Interviewer: The target is a KOW domain-containing protein from unclassified Bacteroides.

Target sequence: MDIKVNGKELHELTKEELFEANNEIKLAFEELKQKNMQRYNVGDRIRLVKGSEPSEGIIESIGSRTIVVNVSDNKMIVSPRMIEKIN

Starting minibinder: MSLFYEEVDELMIAGPEKDSDGNYVYRLYANGKYYKVRSKSKMKAAIVIALKYGVDFEDVLKASEYYPMFGKDEIDIDIDQ

The two are predicted to dock like this:
């Protein structure tokens, strides 16, 4: 991967330019997380993408960064990447 | 003292379970690593986890003893030390 910031190689950046680039990256990640959160609603049927099968559950609540799911009467806290919709 | 907050893309939190020494133990999966976080105080463990991962404190307190994760090579963290 070839990455340039303001037309400069990474080693040519000032400390301030590196800090700003890092902040832009953080903002981009936050936007992606919010977009991923928008795909889910309370009551959605989901499957855990990691762990033992079967791991099907229901979304119980949706926070700012995480989702509380109920899997076989157990509450777990997951990020959106750890689940997928069944429907 | 930078914030203990850790930006994570993959996060799963379950627990607590009480161990034979009276610790409350949470099990976590965060960005490819498995953790076992323990304290004699359920409140202290829940606060540390909530601050580190940006999770609502009340949700951590209401989590239950369900461990759907394979817990090989867990990193053991004793927050009372």
């Amino acid at each position: 991967m070839d990455i340039k910031v303001n037309g400069k190689e990474l080693h040519e950046l000032t400390k301030e330019e590196l800090f700003e680039a890092n902040n832009e990256i953080k903002l981009a990640f936050e936007e992606l997380k919010q977009k991923n959160m928008q795909r889910y609603n309370v009551g959605d049927r989901i499957r855990l993408v990691k762990g033992s099968e079967p791991s099907e559950g229901i979304i119980e609540s949706i926070g700012s960064r995480t989702i509380v799911v109920n899997v076989s009467d157990n509450k777990m806290i997951v990020s959106p990447r750890m689940i997928e919709k069944i429907n | 003292m930078s914030l203990f907050y850790e930006e994570v893309d993959e996060l799963m939190i379950a627990g607590p379970e009480k161990d034979s020494d009276g610790n409350y133990v949470y099990r976590l999966y965060a960005n490819g690593k498995y953790y076992k976080v323990r304290s004699k105080s359920k409140m202290k463990a829940a606060i540390v986890i909530a601050l580190k991962y940006g999770v609502d404190f009340e949700d951590v307190l209401k989590a239950s003893e369900y461990y759907p994760m394979f817990g090989k090579d867990e990193i053991d963290i004793d927050i009372d030390q």

Designer: Every structure and outcome here is a computed prediction, and none has been measured.

Interviewer: The first trial combines Tyr5Val, Tyr29Ile, Ser64Arg and Phe70Tyr in the binder. What happens?

Designer: The modelled interface deteriorates sharply, leaving no reliable pose. In the starting design, Tyr29 rests against target Lys50 and Met82, while Ser64 hydrogen-bonds to target Asn74 and the Lys75 backbone. Disturbing either patch could matter, but no single mutation can be blamed.

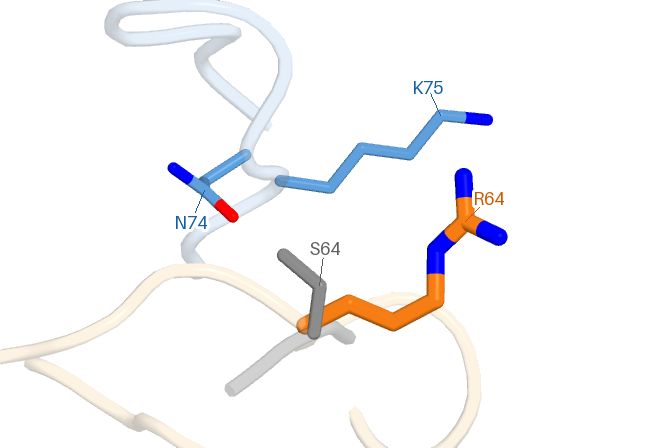
Ser64Arg is overlaid on the earlier pose near target Asn74 and Lys75, with the old side chain gray, the new one orange and target residues blue. These views use one predicted model apiece and draw its polar contacts as dashes; the text follows the consensus of the predictions, so the two can differ.

Interviewer: What about Glu7Asp, in a binder loop?

Designer: The modelled interface is essentially unchanged. The shorter acid keeps both the salt bridge to target Lys33 and the like charge of target Glu30 nearby. The starting design remains the running best.

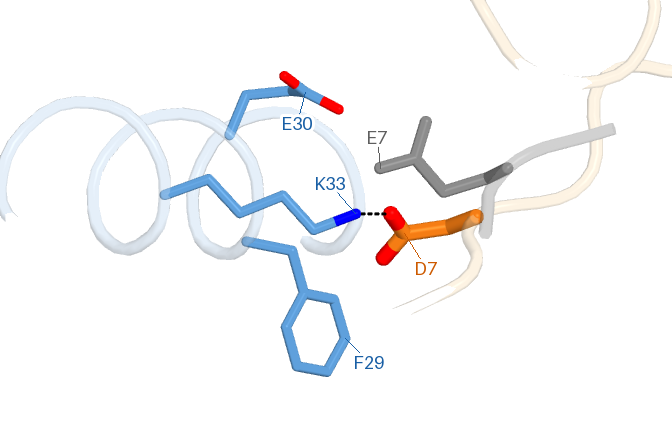
Glu7Asp is shown with target Phe29, Glu30 and Lys33.

Interviewer: And Leu11Tyr, on the binder's first strand?

Designer: The modelled interface deteriorates, and the pose becomes uncertain. Leu11 hydrogen-bonds through its backbone to target Ser79. Tyrosine has the same backbone atoms, so perhaps its bulky ring keeps them from lining up. It is dropped.

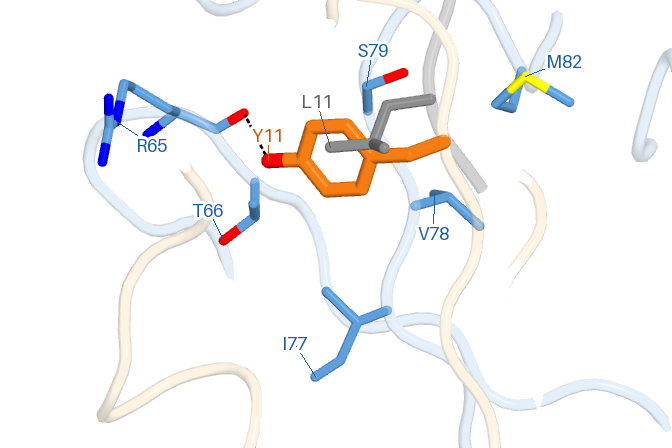
Leu11Tyr is shown with target Arg65, Thr66, Ile77, Val78, Ser79 and Met82.

Interviewer: What does Pro68Gly do?

Designer: It improves the modelled interface and becomes the running best. The loop proline only grazes target Ser52, and glycine just brushes Ser52, Glu53 and Pro54. However, binder Met69 gains backbone hydrogen bonding with target Ser52, as does binder Glu65 with target Asn74. Removing proline's rigid ring probably lets the loop settle against the target.

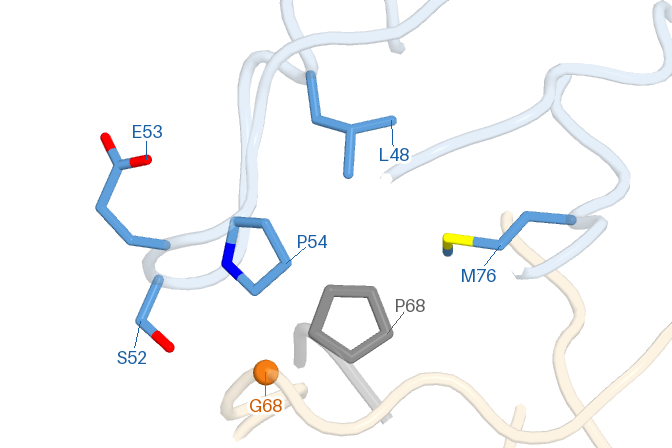
Pro68Gly is shown with target Leu48, Ser52, Glu53, Pro54 and Met76.

Interviewer: How does Ser64Gln fare, in the same loop?

Designer: The modelled interface improves, so Gln64 joins Gly68 in the running best. It keeps serine's hydrogen bonds to the target Lys75 backbone and adds packing against target Asn74, plausibly through its longer reach. Elsewhere, binder Tyr5 gains a hydrogen bond to target Lys33 and Tyr66 meets target Val71, although Phe70 leaves target Met76.

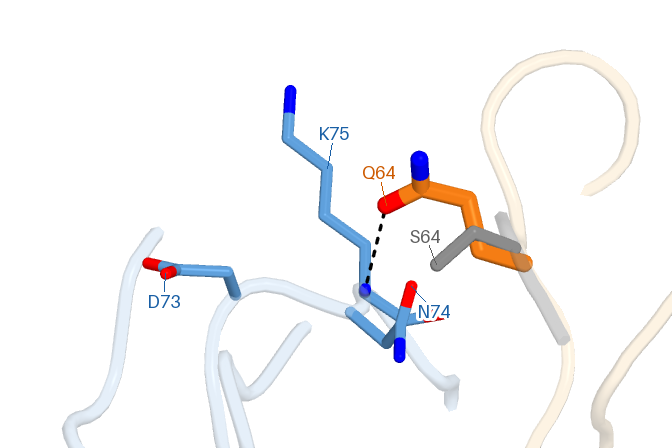
Ser64Gln is shown with target Asp73, Asn74 and Lys75.

Interviewer: And Gln64Asn?

Designer: With that mutation the modelled interface deteriorates. Asparagine still packs on target Asn74 and bonds to Lys75, now packing there too. But the new Tyr5 and Tyr66 contacts vanish, and binder Asp59 leaves target Ile77. The shorter amide may seat the binder differently. Gln64 stays.

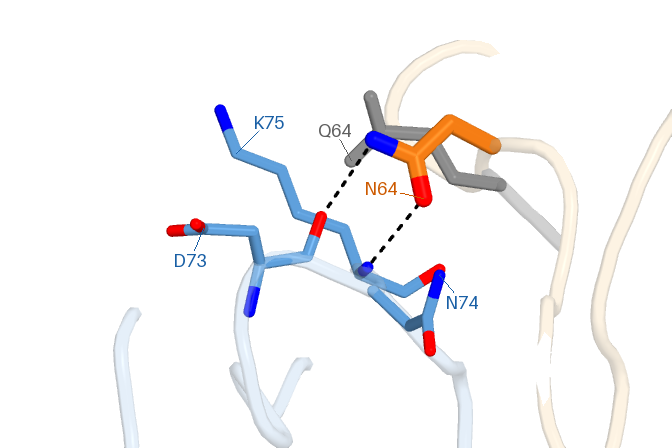
Gln64Asn is shown with target Asp73, Asn74 and Lys75.

Interviewer: What comes of Ile13Met, on the first strand?

Designer: A large deterioration of the modelled interface, with no dependable pose. Ile13 pairs its backbone with target Ile77 and packs against that residue. Methionine is also hydrophobic, but it is flexible and unbranched, so it may support the strand pairing less well. Isoleucine is kept.

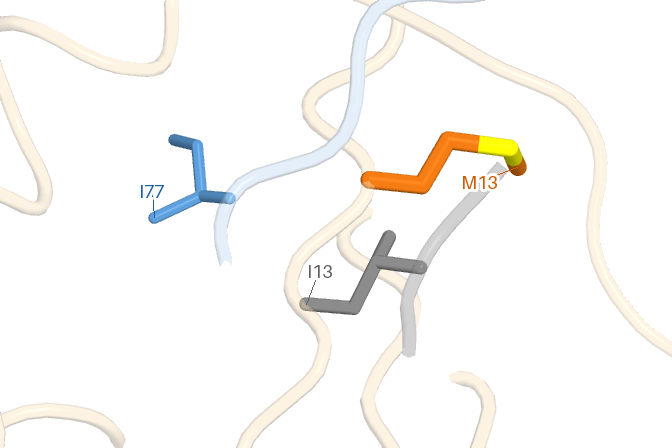
Ile13Met is shown with target Ile77.

Interviewer: What about Glu7Tyr, Ser20Lys and Glu65Pro together?

Designer: The modelled interface holds level, and none is adopted. Binder position 7 trades its salt bridge with target Lys33, and its closeness to Glu30, for packing on Phe29. Position 20 makes no lasting contact, and position 65 still skims target Asn74. Binder Tyr5 loses its hydrogen bond and Val55 leaves target Ile77, so gains and losses may cancel.

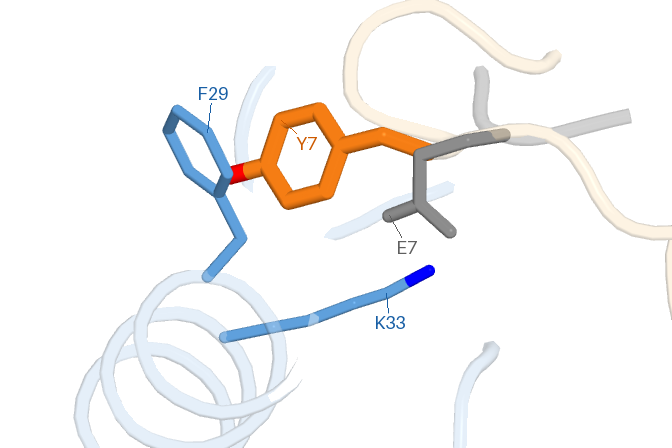
Glu7Tyr is shown with target Phe29 and Lys33.

Interviewer: And Glu65Gln alone?

Designer: There is no real change in the modelled interface, although binder Tyr66 loses its packing on target Pro54. Acid and amide both sit at the fringe of target Asn74, suggesting that the charge matters little here. Glu65 remains.

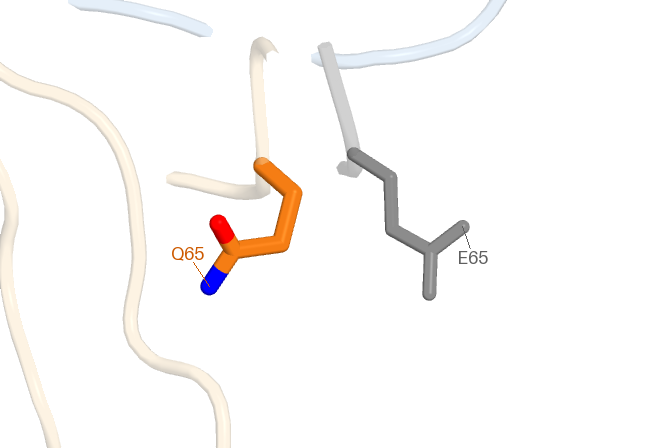
Glu65Gln is shown with no target residue close enough to draw.

Interviewer: How does Ile13Val fare?

Designer: The modelled interface stays about the same. Valine preserves the backbone pairing and packing with target Ile77. Like isoleucine, and unlike methionine, it branches at the beta carbon, which suits strands and may be what this position needs. Binder Phe4 gains contact with target Ile25 while Tyr5 loses its hydrogen bond. The running best keeps Ile13.

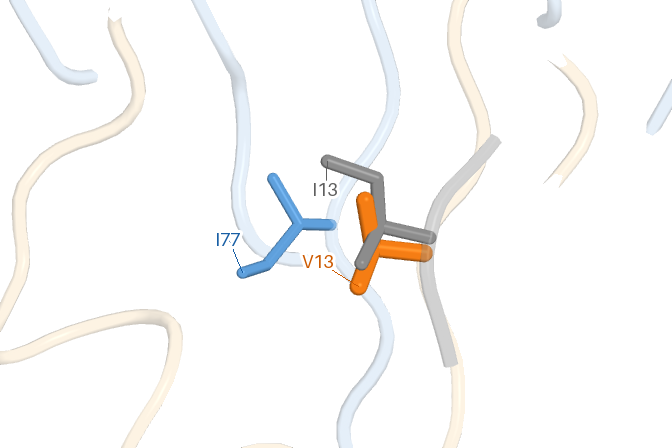
Ile13Val is shown with target Ile77.

Interviewer: What happens with Tyr34Arg, on the binder's fourth strand?

Designer: The modelled interface deteriorates greatly, so Tyr34 stays. Tyrosine only grazes target Lys50, and arginine has no stable contact. Binder Glu10 gains a salt bridge to that lysine, but Tyr66 exchanges its hydrogen bonds to the target Ser52 and Pro54 backbones for one to Ser55, and Tyr5 loses its bond. Tyr34 may help position the binder indirectly.

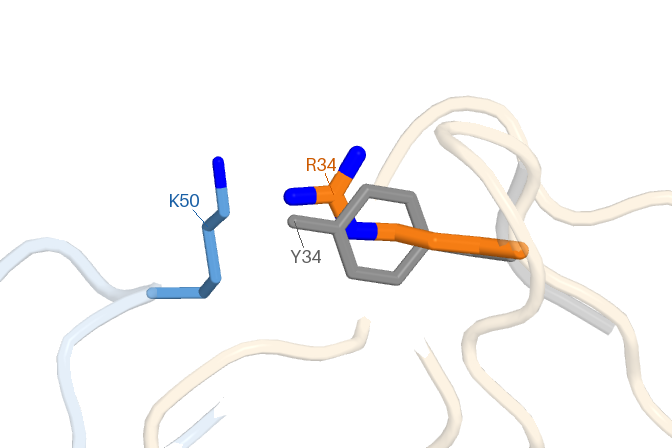
Tyr34Arg is shown with target Lys50.

Interviewer: What about Lys33Arg, Val55Ala, Tyr67Glu and Phe70Lys in the binder?

Designer: Together they improve the modelled interface, and all enter the running best. Positions 33, 67 and 70 make no sustained target contact before or after. Val55 packs on target Ile77, whereas alanine just brushes target Thr66, and binder Tyr5 loses its bond to target Lys33. These contacts don't explain the gain, and no mutation can be singled out.

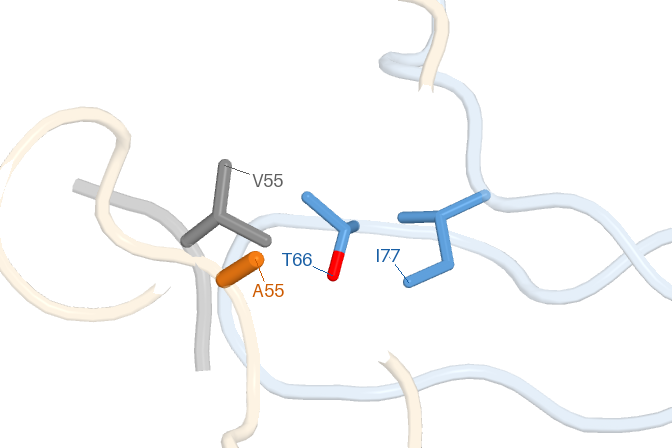
Val55Ala is shown with target Thr66 and Ile77.

Interviewer: And Tyr5Trp, Glu7Asp, Asp9Trp and Ile13Leu?

Designer: The modelled interface deteriorates severely, and no convincing pose emerges. Beforehand, Tyr5 lies against target Lys26 and Phe29, Glu7 pairs with target Lys33, and Asp9 forms a salt bridge with target Arg81. Tryptophan cannot replace that last charge, and leucine lacks beta branching beside target Ile77. Both are suspects, but neither is isolated. The set is discarded.

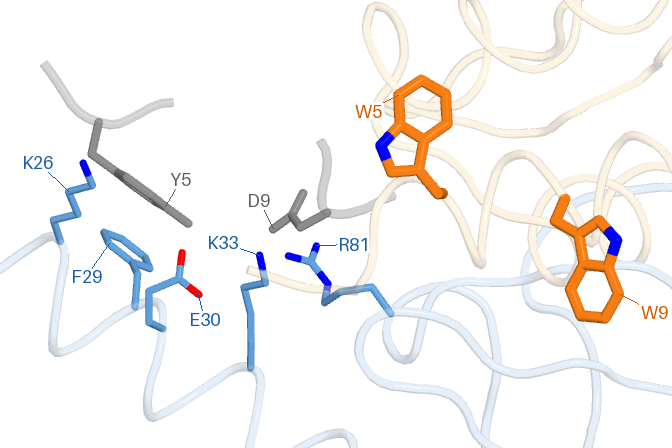
Tyr5Trp and Asp9Trp are overlaid on the earlier pose near target Lys26, Phe29, Glu30, Lys33 and Arg81.

Interviewer: What does Ala14Gly do, on the first strand?

Designer: It causes a steep deterioration in the modelled interface. Neither residue holds a target contact, and binder Glu10 losing its packing on target Arg81 seems too little to account for it. Glycine's flexibility may loosen the strand that pairs with the target. Ala14 is retained.

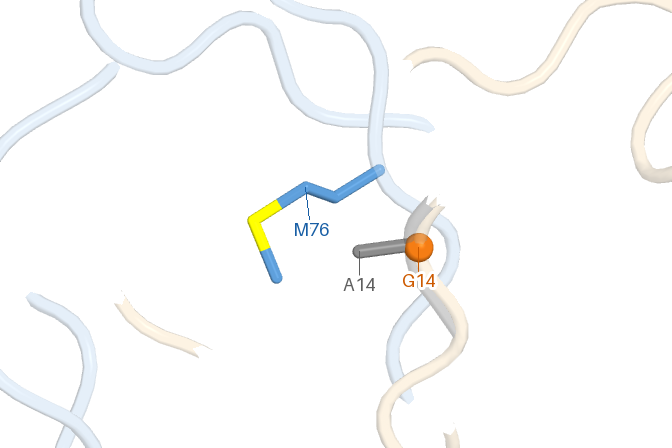
Ala14Gly is shown with target Met76.

Interviewer: How do Met1Gln, Glu7Tyr and Val8Pro fare?

Designer: The modelled interface improves, giving a new running best. Gln1 gives up methionine's contact with target Leu18, and Tyr7 leaves target Lys33 to pack on Arg65. Position 8 makes no regular contact either way. Binder Tyr5 and Asp9 lose packing on target Lys26 and Arg81, respectively. Proline might shape the loop so the ring can lie against arginine, but Glu7Tyr also appeared in a neutral trial, so the credit belongs to the set.

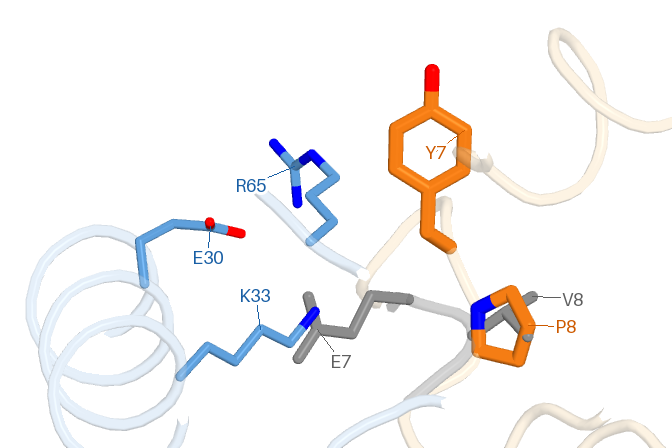
Glu7Tyr and Val8Pro are shown with target Glu30, Lys33 and Arg65.

Interviewer: What about Tyr7Asp, Lys62Asn and Glu65Pro?

Designer: Here the modelled interface deteriorates a great deal. Asp7 trades packing on target Arg65 for a salt bridge with Arg81, Asn62 loses lysine's glancing contact with target Lys75, and position 65 still skims target Asn74. Binder Leu11 and Gly68 lose backbone hydrogen bonds to target Ser79 and Ser52, and Gln64 stops packing on Asn74. The new salt bridge apparently cannot compensate, and none of these mutations is kept.

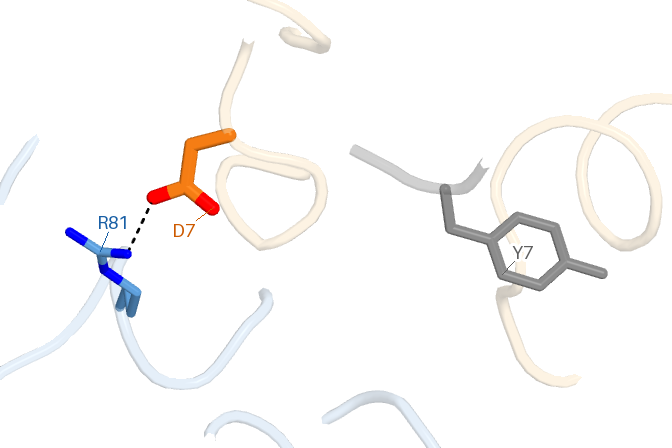
Tyr7Asp is shown near target Arg81, with the old binder overlaid on the new pose.

Interviewer: And Glu10Ile, Leu11Phe, Val60Tyr and Lys72Phe?

Designer: A major deterioration leaves the modelled interface without a trustworthy pose. Isoleucine cannot make Glu10's salt bridge with target Arg81. Rings replace Leu11, which bonds to target Ser79, and Val60, a helix residue packed on target Ile77, while Lys72 only grazes target Ser52. Crowding is plausible, as with Leu11Tyr, but the effects cannot be separated. The running best stands.

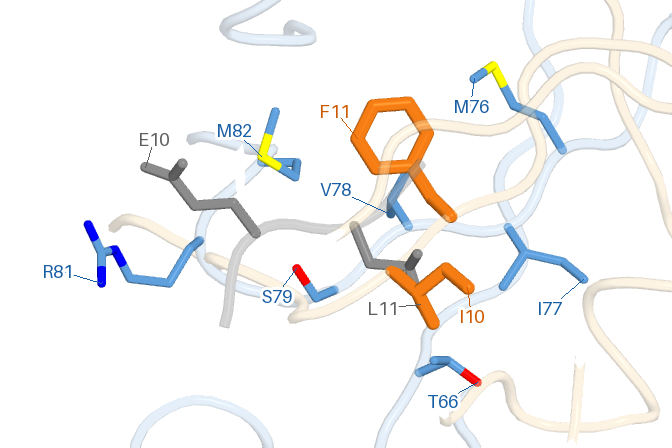
Glu10Ile and Leu11Phe are overlaid on the earlier pose near target Thr66, Met76, Ile77, Val78, Ser79, Arg81 and Met82.

Interviewer: What comes of Leu3Phe, Ala14Tyr, Tyr29His and Glu65Arg?

Designer: The modelled interface deteriorates markedly, and they are set aside. Binder position 3 shifts from target Asn22 to Ile25, while positions 14 and 65 remain peripheral. His29 keeps target Met82 but loses Lys50. Binder Met12 also leaves Lys50, gaining target Leu48 and Val78, and Glu10 forms a salt bridge with that lysine. Lost packing around Lys50 may contribute, though the cause is unresolved.

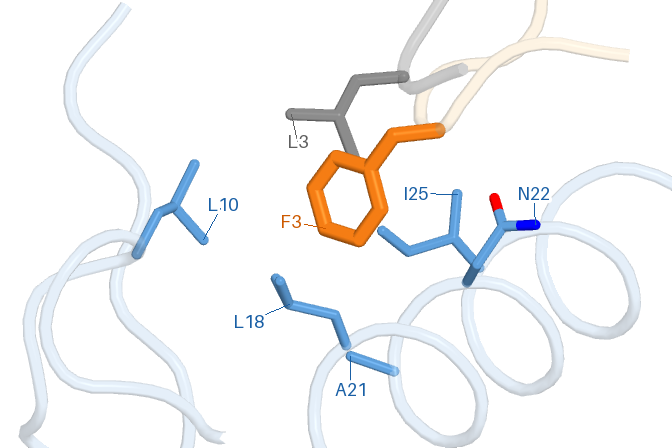
Leu3Phe is shown with target Leu10, Leu18, Ala21, Asn22 and Ile25.

Interviewer: What happens with Tyr66Arg, in the binder loop?

Designer: The modelled interface deteriorates heavily. Tyrosine packs against target Leu48, Pro54, Val71 and Met76 and hydrogen-bonds to the Ser52 and Pro54 backbones. Arginine packs only on target Asn74, and binder Gly68 loses its bond to Ser52. Binder Asp9 and Asp56 gain contacts elsewhere, but a charged, flexible chain seems a poor substitute for a ring in this largely hydrophobic patch. Tyr66 stays.

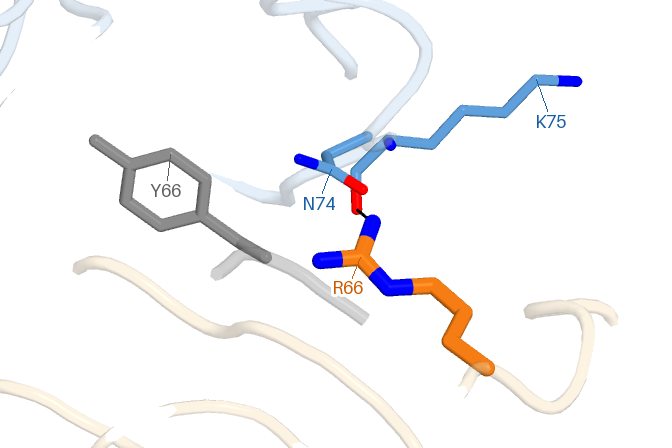
Tyr66Arg is shown near target Asn74 and Lys75, with the old binder overlaid on the new pose.

Interviewer: Which design is best overall?

Designer: The one carrying Met1Gln, Glu7Tyr, Val8Pro, Lys33Arg, Val55Ala, Ser64Gln, Tyr67Glu, Pro68Gly and Phe70Lys. Its modelled interface is confidently predicted and greatly improved over the start.

Final sequence: QSLFYEYPDELMIAGPEKDSDGNYVYRLYANGRYYKVRSKSKMKAAIVIALKYGADFEDVLKAQEYEGMKGKDEIDIDIDQ

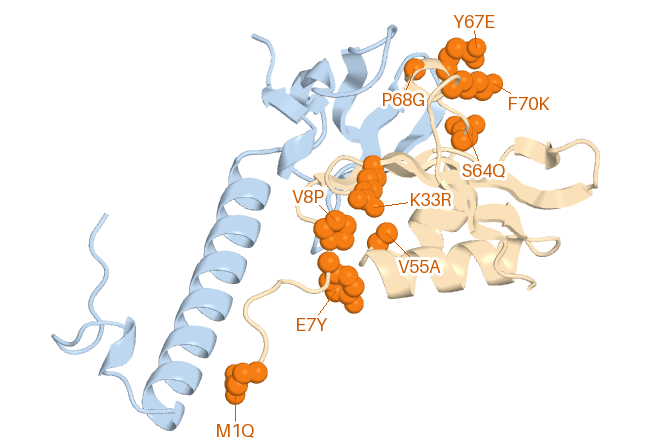
The whole final complex shows the target in pale blue and the binder in pale orange, with side chains that differ from the start as orange spheres.

Interviewer: What does this target want from a binder?

Designer: The predictions favor backbone pairing from binder Leu11 and Ile13 to target Ser79 and Ile77, with a beta-branched residue at 13. Around that strand, the best model has the acids Asp9 and Glu10 facing target Arg81, Met12 and Tyr29 against target Lys50 and Met82, and Asp59 and Val60 against target Ile77. Binder Tyr5 and Tyr7 lay their rings on target Phe29 and Arg65.

In the binder's later loop, they favor glutamine at 64 beside target Asn74 and Lys75, tyrosine at 66 in the hydrophobic patch, and glycine at 68 for backbone bonding with target Ser52. They disfavor a bulky ring at 11, methionine at 13, glycine at 14, shortening Gln64 to asparagine, and arginine at 34 or 66.